Changing a nanobody against a PqqD family protein

The target, a PqqD family protein from Gemmatimonadales: MNSDASLPVANPSVIFRELPEGGVIFSTVDEVYFGLNEVGARVWTLLPPVSRTFGEVVAALRAAYPDVDAEVIRTDVAELLAELERHGLLIGAGVPAAASAAREPQPR

The starting nanobody (VHH): QVQLQESGGGLVQAGGSLRLSCAVSGISILLADMYWYRQAPGKQRELVAIITGSGKTNYADSAKGRFTISRDNTKNTVYLQMDNLKPEDTAVYYCNALRGLRMYWGQGTQVTVSS

Backbone model:
Amino acid sequence: MNSDASLPVANPSVIFRELPEGGVIFSTVDEVYFGLNEVGARVWTLLPPVSRTFGEVVAALRAAYPDVDAEVIRTDVAELLAELERHGLLIGAGVPAAASAAREPQPR
Amino acid sequence: QVQLQESGGGLVQAGGSLRLSCAVSGISILLADMYWYRQAPGKQRELVAIITGSGKTNYADSAKGRFTISRDNTKNTVYLQMDNLKPEDTAVYYCNALRGLRMYWGQGTQVTVSS
Repeated sequence: MNSDASLPVANPSVIFRELPEGGVIFSTVDEVYFGLNEVGARVWTLLPPVSRTFGEVVAALRAAYPDVDAEVIRTDVAELLAELERHGLLIGAGVPAAASAAREPQPR
Repeated sequence: QVQLQESGGGLVQAGGSLRLSCAVSGISILLADMYWYRQAPGKQRELVAIITGSGKTNYADSAKGRFTISRDNTKNTVYLQMDNLKPEDTAVYYCNALRGLRMYWGQGTQVTVSS
């Protein structure tokens, strides 16, 4: 992922609770809980408006985990963001969740 | 791809000690929360110990004072030192990793404690 890439934002329909050893996300739409590990919870707290770009999140994690190679951190963050987005926990700024409908093949 | 490989199980007399190892590939243990679970025959799998990416540890009541979770960052390996073993510690011991939202499991290693 490009370091200048804009971050997705937390879905406003989820509730995040930080815990001493990680975090929990509750999706009010799906009525399910997701557990985040310690690194995942830190990434969540760094989402917009705290950070604007992928590179800013990576820089914060490099400071927090100085013994981990930067490329390992970048790969981990990118995969986590993709997984959070796949579960509907992140969205693009200003894009409301389309109801349950899939995107139409062509615009009207 | 992510792999977790346990080793160090075996047969030991009550009061003895074992050290289990979990060699991890495909992820850094510094970016994962690492767990030991165990499952005795006919019982539910239960948590034994946790070590987070930052090194924080926690233990089930049954393990406190007898078991120690640790890691070696240069080997990307997590350990469970088990002391003063009892027959009720007999189980398959599993290593587990939580990376972000995703869990990975090892195949397990048998620990058998004879009286």

Residues are numbered sequentially along each chain, not by an antibody scheme. All structures here are computed, and the effect of each change is inferred from how a model rates the predicted interface, not from measurement.

The site spans a strand and loop of the target, F34 to N37, and the helices around them. The nanobody's CDR1 reaches a nonpolar patch including the target's V39, Y65, V68, V72 and I73. CDR2 faces the target's P20, E21 and E38. CDR3 runs past the target's N37 to a helix bearing D76, E79, E83 and L84. Every change is made in the nanobody, and each mutant is built on and compared with the running best, initially the starting sequence.

1. What does L31G do in CDR1? It is predicted to weaken binding greatly. L31 rests against the target's V39, Y65, V68, V72, I73 and D76, while its backbone hydrogen-bonds to the target's N37. The mutant has no reliably modelled placement. Glycine removes the whole side chain and loosens the backbone, so the loop probably loses a hydrophobic anchor.

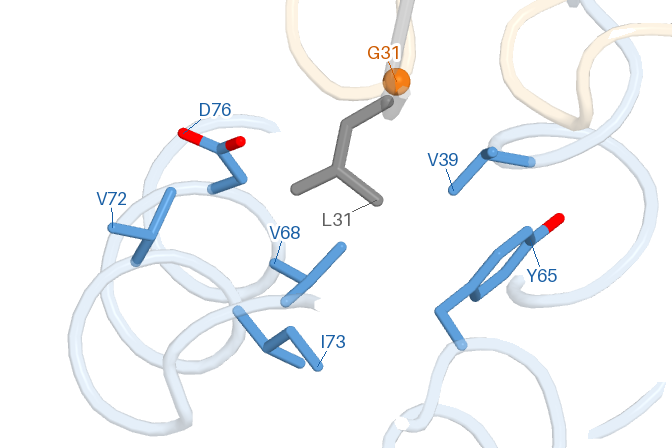
L31G, with the old side chain in gray, the new residue in orange and the target's V39, Y65, V68, V72, I73 and D76 in blue. Dashes in these pictures mark polar contacts in a single prediction; some don't hold up in repeat predictions, and the text doesn't count them.

2. How does G100Q/L101E fare in CDR3? Predicted affinity decreases sharply. G100 makes backbone hydrogen bonds with the target's N37, and L101 lies against the target's E83 and L84, but the mutant's complex is too uncertain to read. Glutamine may crowd the close backbone approach, and glutamate brings negative charge to an acidic helix. Either could be responsible.

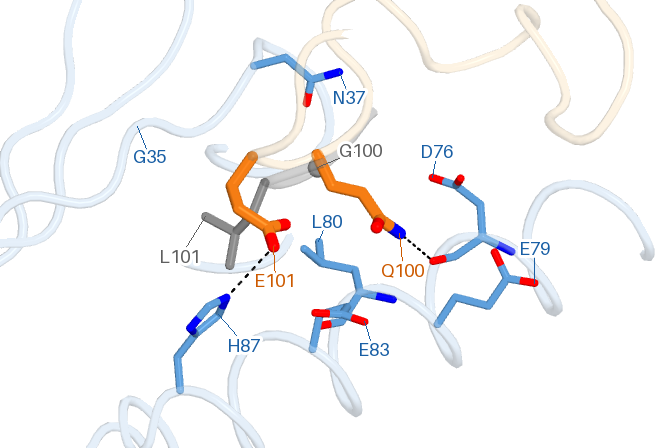
G100Q/L101E near the target's N37, D76, E79, L80 and E83.

3. What about L30I/G100I? Predicted affinity is far lower, and no dependable arrangement of the chains emerges. In CDR1, L30 touches the target's V68, and isoleucine is a modest substitute. At position 100, a branched side chain replaces the glycine that bonds to the target's N37. Crowding there seems the likelier cause, though neither change is tested alone.

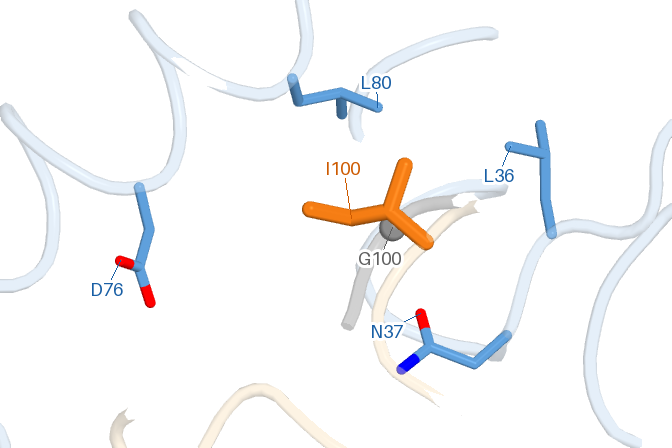
G100I from L30I/G100I, with the target's L36, N37, D76 and L80.

4. What happens with S54H/N58G in CDR2? The pair is predicted to weaken binding. S54 hydrogen-bonds to the target's E38 through both side chain and backbone, whereas H54 only leans against E38 and Y65. N58 just grazes the target's E21, and G58 makes no lasting contact. The nanobody's D33 and T52 also lose their hydrogen bonds to E38, suggesting that the polar network around this glutamate comes apart.

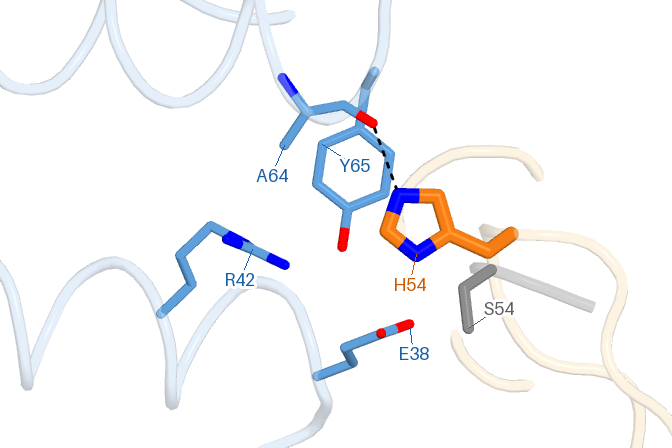
S54H from S54H/N58G, with the target's E38, R42, A64 and Y65.

5. How does L101F compare with the running best? Predicted affinity decreases. Leucine touches the target's E83 and L84, and phenylalanine also reaches F34, L36, L80 and H87. The nanobody's L30 gains the target's V72. In CDR2, however, T52 leaves the target's E21, and K56 loses its hydrogen bond to P20 and its salt bridge with E38. The ring may shift the whole nanobody, gaining local contact at the expense of the opposite edge.

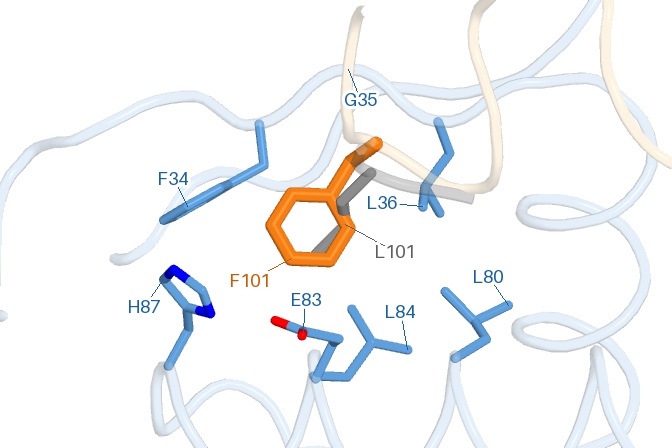
L101F among the target's F34, L36, L80, E83, L84 and H87.

6. What follows from T52H/L98S? Predicted affinity is lower. T52 touches the target's E21 and hydrogen-bonds to E38, while H52 keeps only the E21 contact. In CDR3, S98 retains leucine's backbone bond to the target's N37 but no longer nestles against it. The nanobody's G100 also loses its bonds to N37, and K56 its bond to the target's P20. Both loops give up polar contacts, so the cost cannot be assigned to one change.

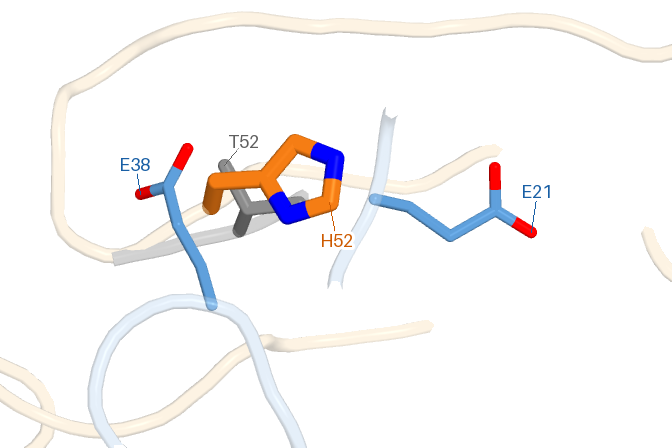
T52H from T52H/L98S, beside the target's E21 and E38.

7. What is the effect of L31F/L98H? It is predicted to weaken binding. F31 keeps the backbone bond to the target's N37 and touches V39, V68, I73 and D76, but misses Y65 and V72. H98 preserves leucine's N37 contacts, and adds the target's L36 and a hydrogen bond to the G35 backbone. The nanobody's L101 gains the target's F34 and H87, while K56 loses its bond to P20. A poorer fit of the flat ring at 31 may outweigh the gains.

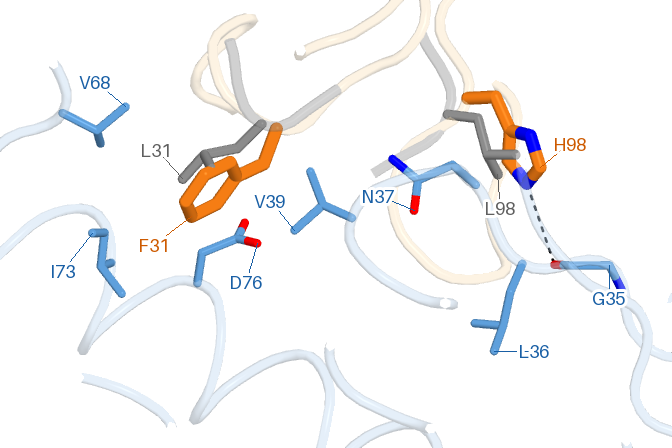
L31F/L98H with the target's G35, L36, N37, V39, V68, I73 and D76.

8. What does R99F do in CDR3? Predicted affinity decreases steeply. R99 forms salt bridges with the target's D76 and E79, and the mutant cannot be positioned with any certainty. Phenylalanine offers bulk but neither charge nor hydrogen-bond donors, which probably leaves these carboxylates without a partner.

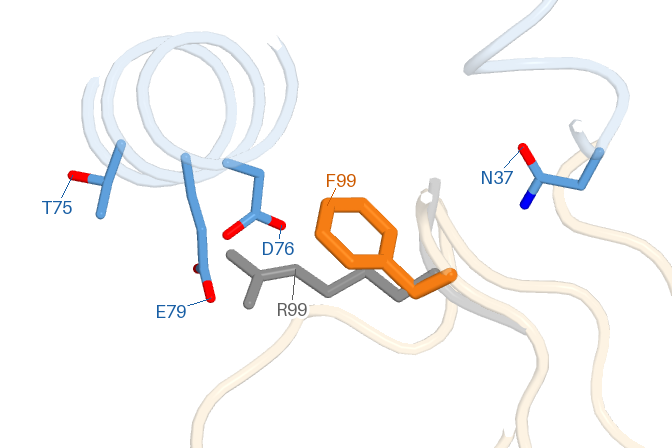
R99F near the target's N37, T75, D76 and E79.

9. And T52N? Predicted affinity is lower. N52 still hydrogen-bonds to the target's E38 but lacks threonine's snug contact with E21 and E38. In CDR1, L31 slips off the target's Y65 and I73, and D33 loses its bond to the E38 backbone. A hydrogen bond alone seems insufficient here, and threonine's compact, branched shape may help seat both loops.

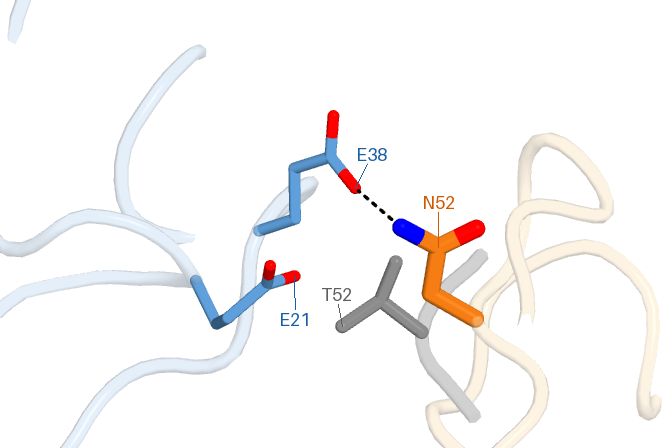
T52N beside the target's E21 and E38.

10. How does T52S/R99N fare? It is predicted to weaken binding severely, and the modelled complex is unreliable. Serine keeps the hydroxyl with which T52 can bond to the target's E38, but drops the methyl group. Asparagine is short and neutral, so it cannot replace R99's salt bridges to the target's D76 and E79. The result fits a need for charge at 99, although T52S may contribute.

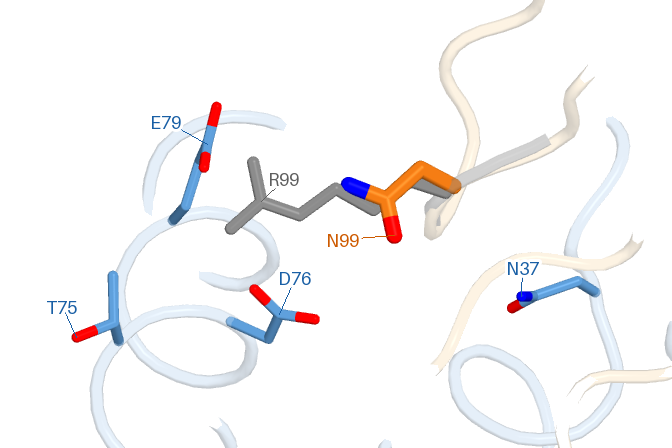
R99N from T52S/R99N, with the target's N37, T75, D76 and E79.

11. What happens with G53K in CDR2? Predicted affinity is much lower. G53 only brushes the target's E38, and although lysine might be expected to pair with that glutamate, the mutant finds no convincing placement. So light a contact does not explain the loss. There may be no room for a side chain, or the turn may need glycine's backbone freedom.

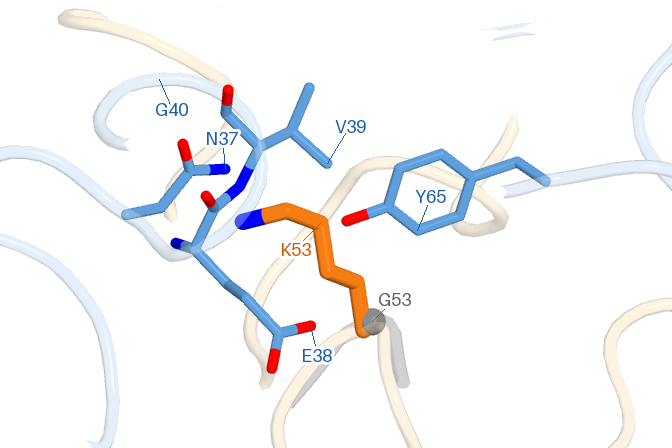
G53K laid onto the earlier design's pose, with the target's N37, E38, V39, G40 and Y65.

12. What about L31V/R102N? Predicted affinity decreases greatly, with no trustworthy complex to inspect. Valine is nonpolar but shorter than L31, and may not reach across the target's patch from V39 to I73. In CDR3, R102 lies along the target's E83 and forms a salt bridge with it, which asparagine cannot do. Their separate costs are unknown.

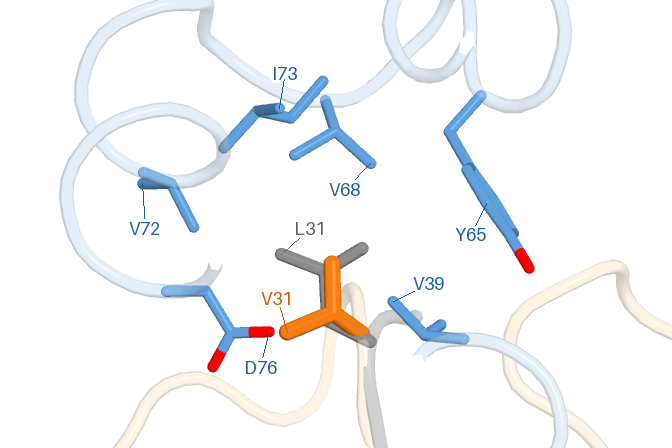
L31V from L31V/R102N, facing the target's V39, Y65, V68, V72, I73 and D76.

13. What is the effect of D33A/R102K? The pair is predicted to weaken binding. In CDR1, D33 touches the target's N37 and hydrogen-bonds to the E38 backbone, close to that residue's negative charge. A33 sheds the charge but also the bond, and hardly meets N37. K102 still touches the target's E83 and, like arginine, sits near the positive R86, but makes no salt bridge. The nanobody's G100 loses its bonds to N37, while L101 gains the target's F34 and H87. The lost polar contacts plausibly dominate.

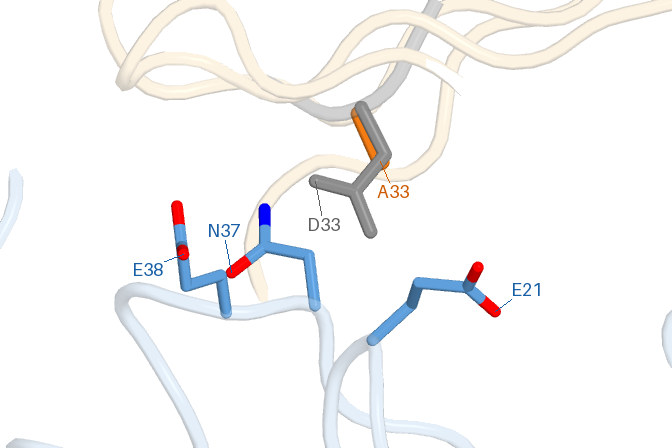
D33A from D33A/R102K, with the target's E21, N37 and E38.

14. What does L31K do? Predicted affinity is far lower, and the nanobody's position becomes uncertain. L31 contacts the target's D76, a possible partner for lysine, but its other neighbours, such as V39, V68 and I73, are largely nonpolar. Burying a charge among them probably costs more than a salt bridge could repay.

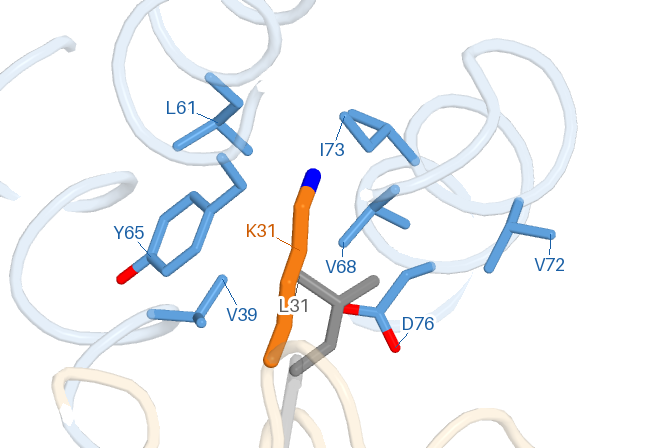
L31K laid onto the earlier design's pose, with the target's V39, Y65, V68, V72, I73 and D76.

15. How does L31F/L98M compare? It is predicted to weaken binding greatly. F31 keeps its backbone bond to the target's N37 but otherwise touches only V39 and D76. M98 loses leucine's hold on N37 and has no stable contact. The nanobody's D33 also leaves the target's N37 and E38, although L101 gains F34. Mutant 7 differs only at 98 and loses less, so alongside F31, histidine appears to support the interface better than methionine.

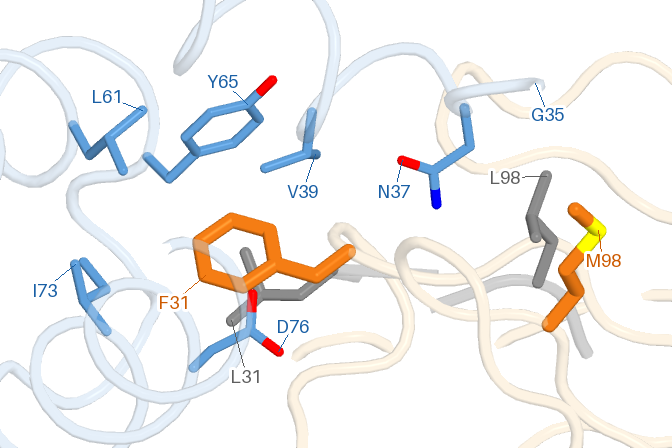
L31F/L98M with the target's G35, N37, V39, Y65, I73 and D76.

16. What follows from L98Y? Predicted affinity decreases sharply. L98 sits against the target's N37 and bonds to it through the backbone, whereas the mutant yields no credible binding geometry. Tyrosine's long, rigid side chain may be too large for this spot and push CDR3 away from the target.

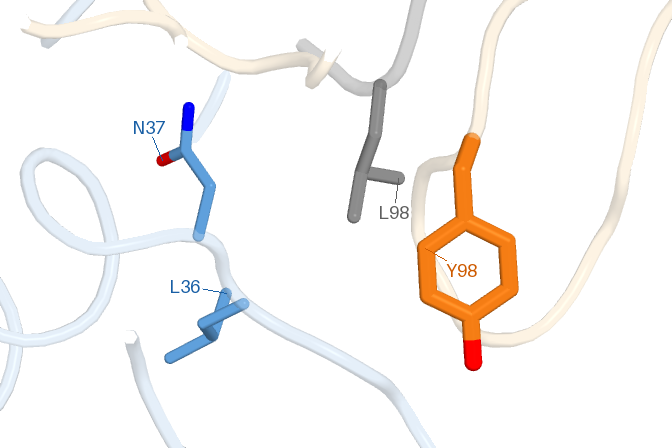
L98Y beside the target's L36 and N37.

17. And L98S/R99K? Predicted affinity is about the same, so the running best stays. S98 gives up leucine's side-chain contact with the target's N37 but keeps the backbone bond. K99 retains the salt bridge to the target's D76, though not E79, and the nanobody's K56 loses its bond to the target's P20. Unless the changes offset each other, a small residue at 98 and lysine at 99 are both tolerable. That makes T52H the likelier liability in mutant 6.

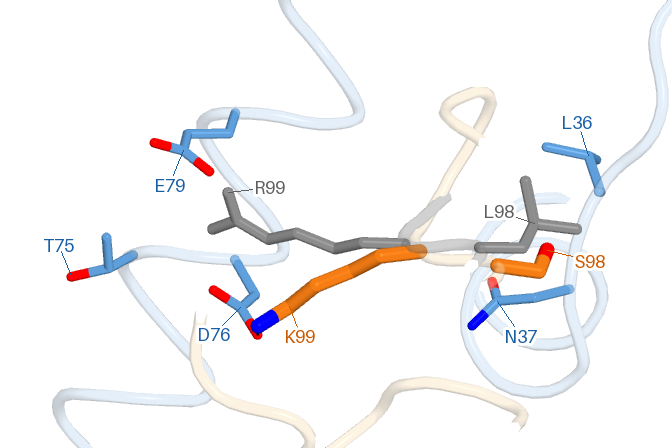
L98S/R99K with the target's L36, N37, T75, D76 and E79.

18. What does D33N do? It is predicted to strengthen binding greatly, and is carried forward in the new running best. Like aspartate, N33 touches the target's N37 and hydrogen-bonds to the E38 backbone, but it adds a bond to the E21 backbone and carries no charge to repel E38. The nanobody's G100 loses a hydrogen bond to N37, though their backbones stay paired. Asparagine probably suits this acidic spot because it is neutral and, unlike alanine, has an amide that donates hydrogen bonds.

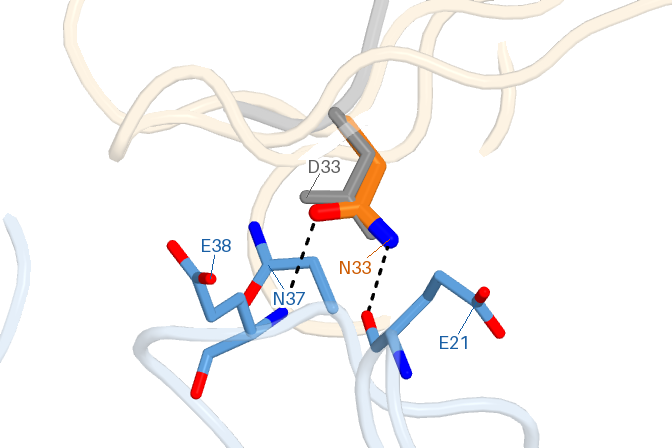
D33N beside the target's E21, N37 and E38.

19. What happens when R99K/L101I is added to D33N? Predicted affinity increases, and both changes are kept. K99 holds the target's D76 and releases E79, which now forms a salt bridge with the nanobody's R102. L101 in the running best touches the target's L36, E83 and L84, and I101 adds H87. The nanobody's L98 also gains the target's G35. Isoleucine may fit more closely without phenylalanine's bulk, but the gain belongs to the pair, since neither change is tested alone.

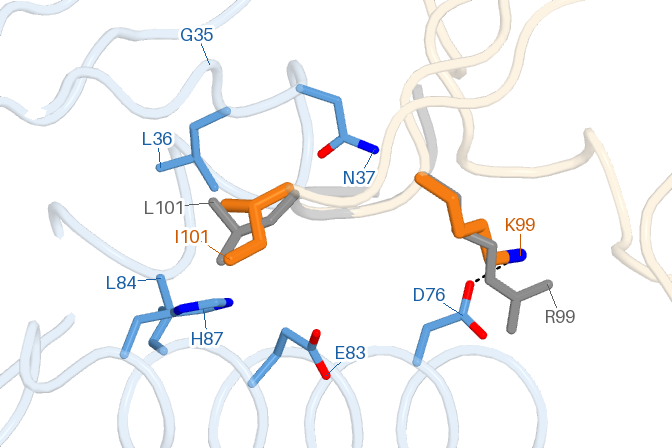
R99K/L101I with the target's G35, L36, N37, D76, E83, L84 and H87.

The best design overall is D33N/R99K/L101I, with a confidently modelled interface and a predicted affinity far higher than at the start.

Its sequence: QVQLQESGGGLVQAGGSLRLSCAVSGISILLANMYWYRQAPGKQRELVAIITGSGKTNYADSAKGRFTISRDNTKNTVYLQMDNLKPEDTAVYYCNALKGIRMYWGQGTQVTVSS

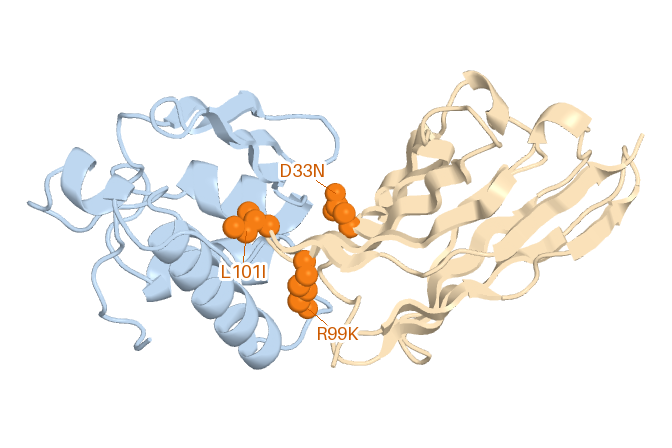
The final complex, with the target in pale blue, the nanobody in pale orange and the side chains that differ from the start as orange spheres.

What does this target want from a binder? In CDR1, the predictions favor leucine at 31 against the target's nonpolar patch around Y65, V68 and I73, and neutral asparagine at 33 to bond with the backbones of the target's E21 and E38. In CDR2, they favor the compact hydroxyl residues T52 and S54 around the target's E38, with glycine between them.

In CDR3, they favor backbone bonds from positions 98 and 100 to the target's N37, with leucine, or possibly serine, at 98 and glycine at 100. Positive side chains suit the target's acidic helix, with K99 meeting D76 and R102 meeting E79 and E83. Between them, a medium aliphatic residue such as I101 fits against the target's L36, L84 and H87.

The predictions argue against glycine or lysine at 31, negative charge at 33, lysine at 53, loss of the charge at 99, and large rings at 98 or 101. Valine or phenylalanine at 31, histidine at 52 or 54, and side chains at 100 also look unfavorable, though these appear only in paired changes. Extra contact at one position is no sure gain when it costs polar bonds elsewhere.